Designing a minibinder for cytidine deaminase

This site on Helcococcus cytidine deaminase mixes nonpolar side chains with charged groups and exposed loop backbone. A binder has to cover the oily surfaces while offering partners to the polar groups it takes away from water. Every structure here, and every gain, loss or tie, is estimated by computation rather than measured.

Target sequence: MIKEDIRMALEYLKNSDAPYSNFNVAAVLTDINDNKFVGVNVETISLTSNVCAERNAIFTAITEGSKKFKRVVIVGGKNGKVTSYTPPCGVCRQMLRDYCDPETFDVVIAIDEDNYQEFKLKDLLPHSFGPENLED

Starting binder, 69 residues: SSENRQKYFMIILTWEDIQVYREMLAEFRRMGMTKTARKLQEKIPLHYQDLRDHLAKKGLTMDDLAEIV

This is the structural model for those sequences.
Amino acid sequence: MIKEDIRMALEYLKNSDAPYSNFNVAAVLTDINDNKFVGVNVETISLTSNVCAERNAIFTAITEGSKKFKRVVIVGGKNGKVTSYTPPCGVCRQMLRDYCDPETFDVVIAIDEDNYQEFKLKDLLPHSFGPENLED
Amino acid sequence: SSENRQKYFMIILTWEDIQVYREMLAEFRRMGMTKTARKLQEKIPLHYQDLRDHLAKKGLTMDDLAEIV
């Protein structure tokens, strides 16, 4: 459930490795079979090689054989303190679009179990371009 | 910035989408995927219209965008 995913994201947030920005993010990705995959952001000094929490979770899921997702829960904050909503960036939203139905995929941005916002991916990425637009 | 991301939520998200799709369009063209490129190109104006609408809801225009993003 969403509250359980928020608790899990908050727990894993401490594993985020963001020494250059000090902005820590954790994401819990749920597949269509209710399996969960956690990702945290990882920064490098180049900054162009940074991996956001959402993409990290997708990479983990794919490595474990899961490719169809229904929800992502995201928490984030400066120095690991979650005081505001952290929406997914455009690169992450487009990557999620590759693996889900934007009409039904839930994006949850949370501060805590009592303070969260729910969106469908289509609400955050309207008029999206997806795999179905690649015709042979 | 973090403060601007909260204050201008949909403006910033829509601008990010535009950047992603412009990069994708350039890549499709470089690879010779002209039919795919046309399909994507037709969607980009819709994102710009959304961006203008989000700006207008805050009393802003495209001239203000550089201060936000």

The binder's second helix lies along target G90, R93 and Q94, while its third follows the target loop containing H127 and F129. All edits are to the binder, and each trial is built on and compared with the best design so far.

Trial 1. What does V20->N do in the second helix? Prediction: The design ranks lower, and valine stays. V20 rests against target G90, V91 and Q94, a spot that may suit a polar amide poorly, though the variant has no reliable pose to confirm this.

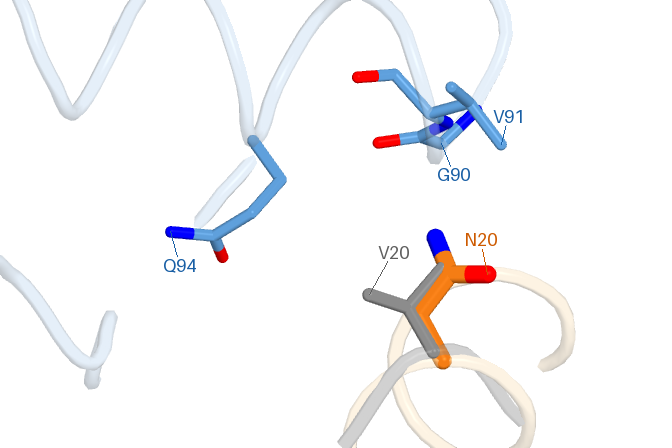
V20->N beside target G90, V91 and Q94, with the old side chain gray, the new one orange and target residues blue. The close-ups each come from a single predicted structure, whose polar contacts are dashed; a bond that most other predictions lack is treated as absent in the text.

Trial 2. How does E16->V + D17->W fare? Prediction: It ranks far worse and is dropped. Both original acids form salt bridges with target R93, and E16 also hydrogen-bonds to the target's G90 backbone. The variant's placement is uncertain, but removing both charged partners of the arginine is a likely cost.

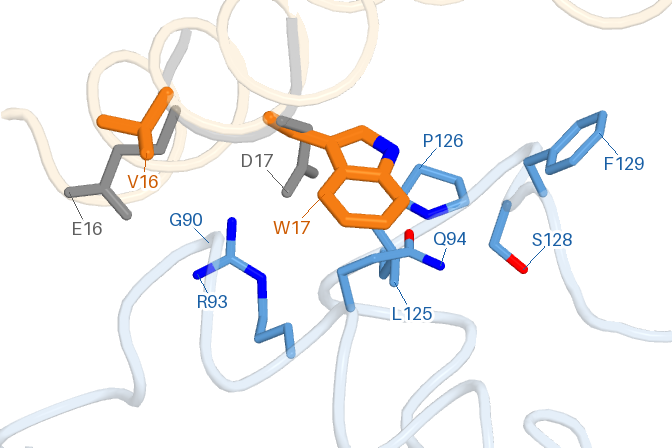
E16->V + D17->W laid onto the earlier design's pose, near target G90, R93, Q94 and L125.

Trial 3. What about E16->L alone? Prediction: This ranks far lower, so E16 remains. No dependable pose emerges, but leucine can supply neither the salt bridge nor the side-chain hydrogen bond, suggesting that these matter even with binder D17 intact.

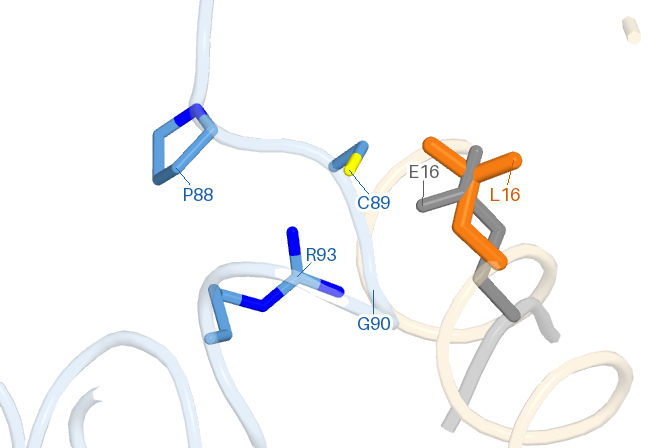
E16->L near target P88, C89, G90 and R93.

Trial 4. What follows from K39->R + L46->I in the third helix? Prediction: The pair ranks worse and is discarded. K39 only grazes target F129, N133 and E135, while L46 leans on target H127. Both edits preserve chemical class, and without a trustworthy pose the loss is unexplained.

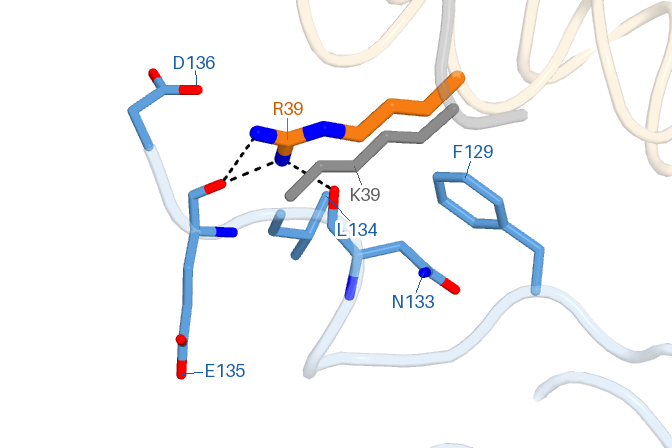
K39->R near target F129, N133 and E135.

Trial 5. How does L13->M compare? Prediction: Methionine ranks lower, and leucine stays. L13 fits among target P87, R93 and L124. A longer, more flexible chain may fit less well, although the variant cannot be placed with confidence.

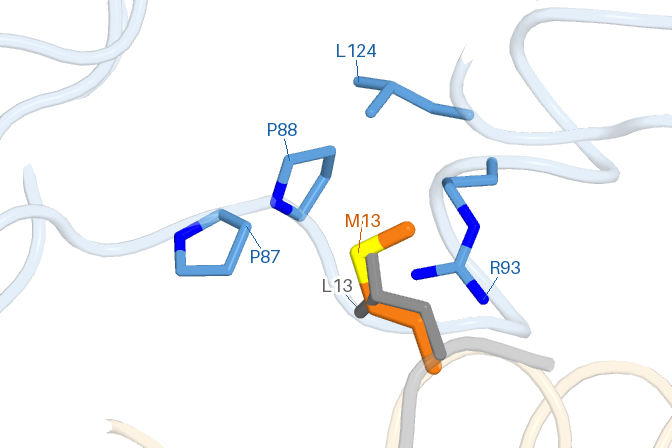
L13->M among target P87, P88, R93 and L124.

Trial 6. What happens with F9->Y + E16->S? Prediction: The design ranks far worse, and neither edit is kept. F9 occupies a nonpolar patch of target P87, I109, F119 and L124. The new contacts are uncertain. Losing glutamate could account for the drop, as in trial 3, so tyrosine's own effect is unknown.

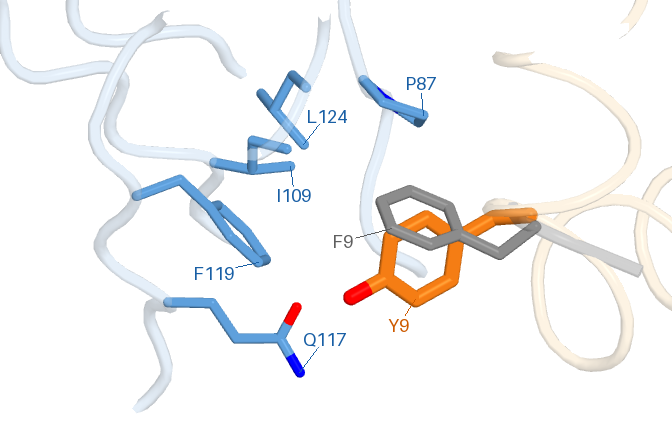
F9->Y beside target P87, I109, F119 and L124.

Trial 7. What does T36->S do in the third helix? Prediction: It ranks higher and becomes the best design so far. Threonine lies against target F129 and L134. Serine instead hydrogen-bonds to the backbone of target E135, and to target D136 through both its side chain and its backbone. Shedding a methyl group may let the target's tail settle against these polar groups.

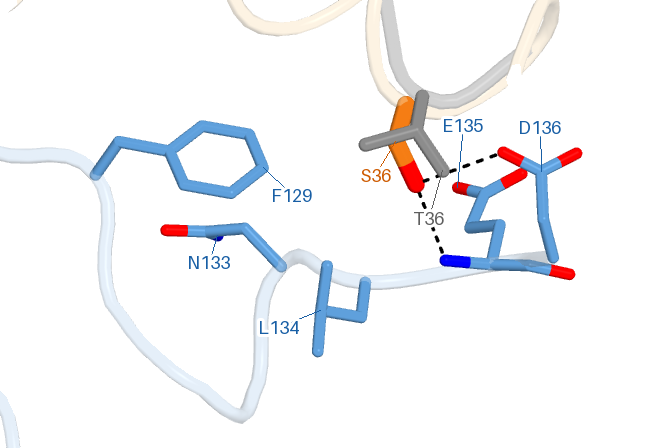
T36->S near target F129, L134, E135 and D136.

Trial 8. Where does L13->N + F28->Y land? Prediction: It ranks lower and is set aside. N13 adds a hydrogen bond to target R93 but gives up contact with P87 and L124. Y28 keeps target F129 and adds L134. Lost nonpolar contact at position 13 is a plausible cause, but the edits are not separated.

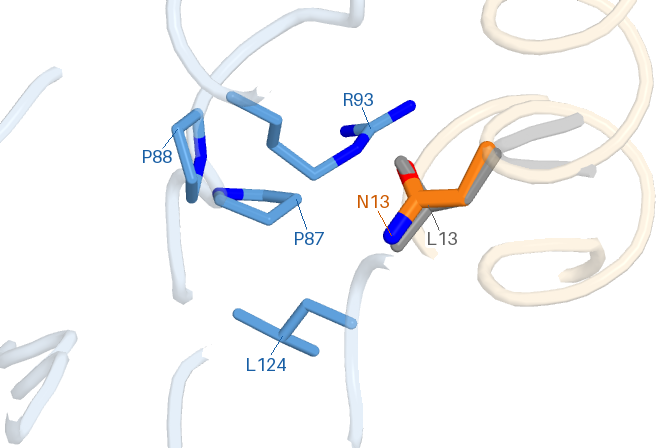
L13->N among target P87, P88, R93 and L124.

Trial 9. What comes of D17->N + R22->E? Prediction: The pair ranks better, and both edits carry forward. N17 trades the salt bridge with target R93 for hydrogen bonds to R93 and the L124 backbone, still touching L125. Position 22 has no lasting target contact either way. Elsewhere, binder R5 is no longer near the like-charged target R93, and binder L13 leaves target P87. The amide's ability to donate a hydrogen bond may help, as may reduced repulsion, but neither edit can be credited alone.

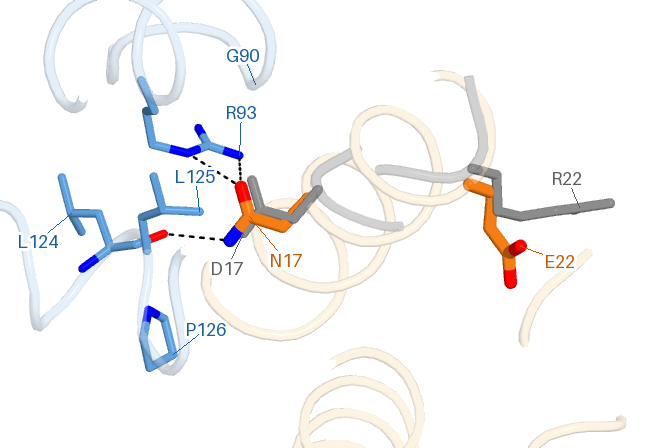
D17->N + R22->E with target R93, L124 and L125.

Trial 10. How does M24->H fare in the second helix? Prediction: Histidine ranks far lower, so M24 stays. Methionine here touches target F129, whereas histidine touches Q94 instead. A flexible nonpolar chain probably covers the phenyl ring better than a rigid, polar one.

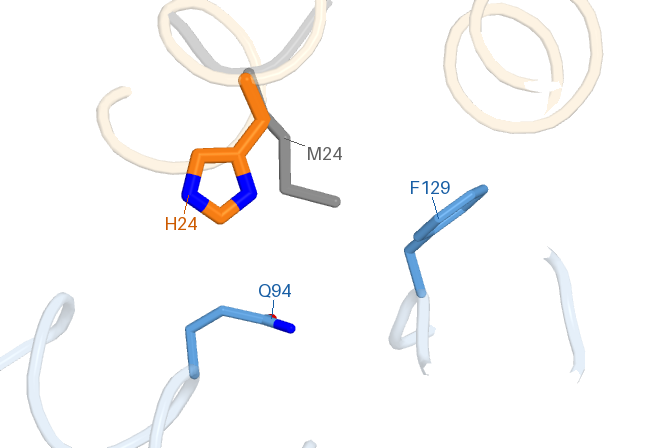
M24->H with target Q94 and F129.

Trial 11. What does P45->A do in the third helix? Prediction: The design ranks about the same, and P45 is retained. Neither residue steadily touches the target. Binder F9 loses target I109 and binder E16 loses its bond to target G90, with no evident net cost.

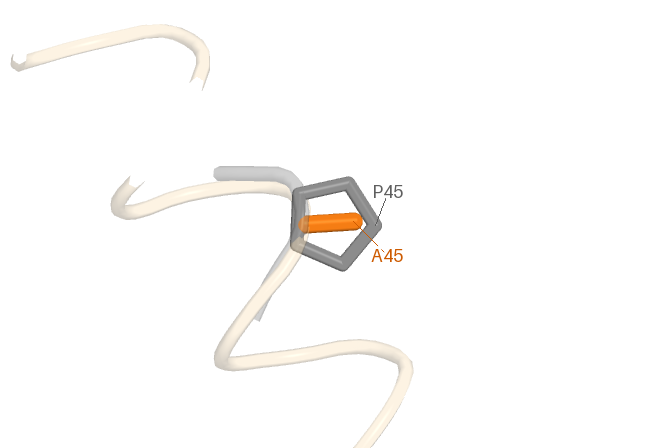
P45->A, with no target residue close enough to draw.

Trial 12. What is the effect of L46->T? Prediction: It ranks far worse and is dropped. Threonine still touches target H127, but binder K43 loses target S128, binder H47 loses its bond to the target's P126 backbone, and binder F9 loses target I109. Like isoleucine in trial 4, threonine branches close to the backbone, which may unsettle the helix here.

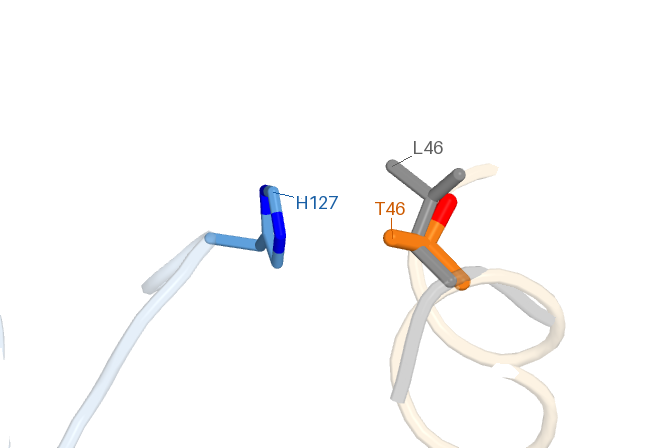
L46->T beside target H127.

Trial 13. How does F28->D compare? Prediction: Aspartate ranks far lower, and F28 remains. The contact with target F129 disappears, and binder M33 and K35 lose contacts with the target's tail. Binder K43 gains a hydrogen bond to the target's S128 backbone, apparently too little to replace these and the aromatic packing.

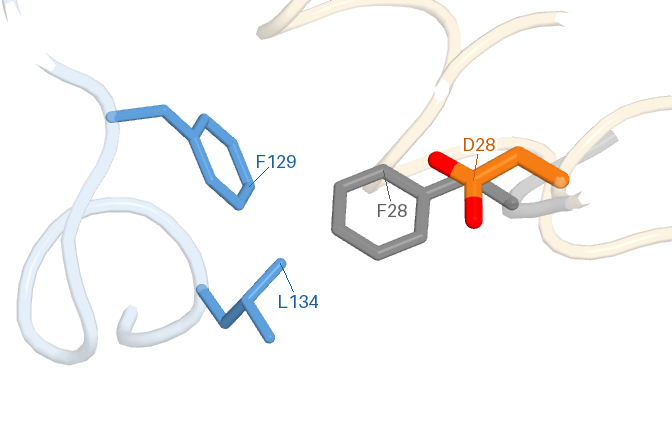
F28->D near target F129 and L134.

Trial 14. What happens with S36->I? Prediction: The design ranks worse, so serine stays. Isoleucine meets target F129 and L134, as threonine does, and forfeits serine's hydrogen bonds to E135 and D136. Other contacts shift too: binder K35 gains a salt bridge to target D136, while binder M24 leaves target F129. A small polar residue seems to suit this spot.

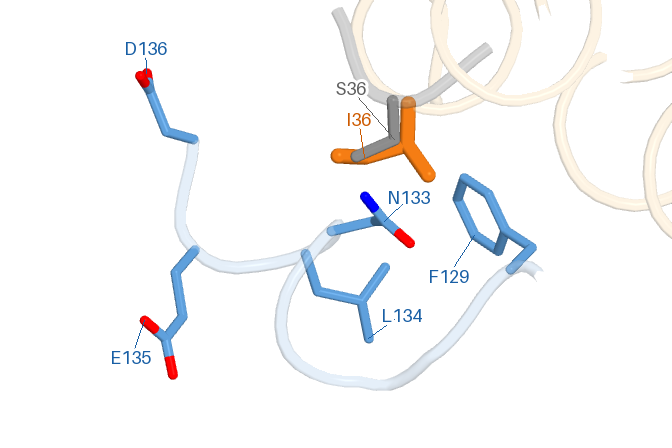
S36->I near target F129, L134, E135 and D136.

Trial 15. Where does L13->V land? Prediction: Valine ranks higher and joins the best design so far. Both residues touch target R93 and L124 and bond to R93 through their own backbone, so the contacts do not explain the gain. The more compact shape may simply fit more easily.

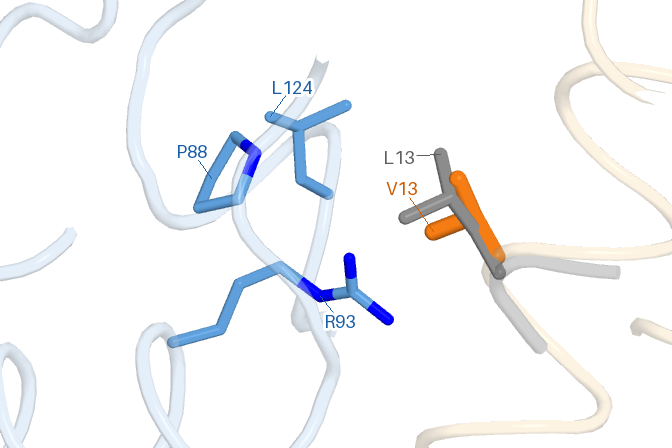
L13->V with target P88, R93 and L124.

Trial 16. What does V13->Q do? Prediction: Glutamine ranks lower, and valine is kept. Q13 reaches target P87 and adds a hydrogen bond to R93 but loses L124. As with asparagine, the extra bond may not repay the loss of that nonpolar contact.

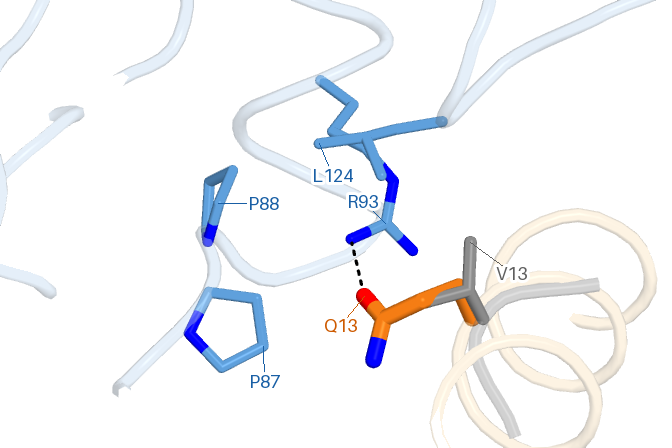
V13->Q among target P87, P88, R93 and L124.

The best design overall comes from trial 15 and carries L13->V + D17->N + R22->E + T36->S. It ranks far higher than the start, and its interface is predicted with confidence.

Final sequence: SSENRQKYFMIIVTWENIQVYEEMLAEFRRMGMTKSARKLQEKIPLHYQDLRDHLAKKGLTMDDLAEIV

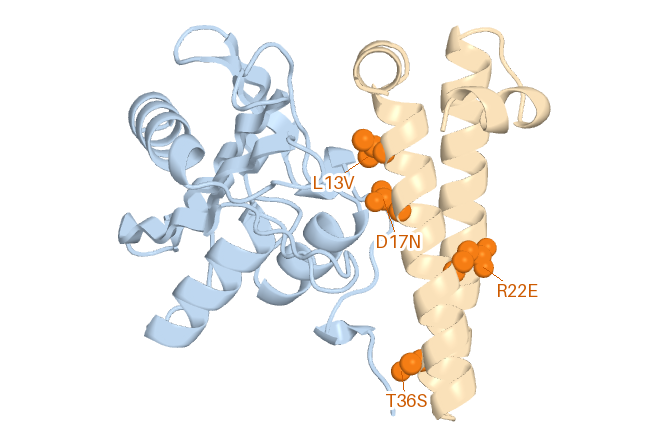
The final complex, with the target pale blue, the binder pale orange and side chains that differ from the start as orange spheres.

Around target R93, the predictions favor glutamate at binder position 16, flanked by compact nonpolar residues, V13 and V20. Binder N17 links target R93 to the L124 backbone, though its benefit is seen only together with E22. Around target F129, they favor a flexible nonpolar residue at binder position 24 and an aromatic ring at 28. Leucine at 46 suits target H127, and serine at 36 suits the target's acidic tail. Binder F9, Y21, K43 and H47 also carry the modelled interface, although none is varied on its own.

The predictions argue against removing the charge at binder position 16, putting polar side chains at 20, 24, 28 or 46, using long or polar ones at 13, and adding bulk at 36.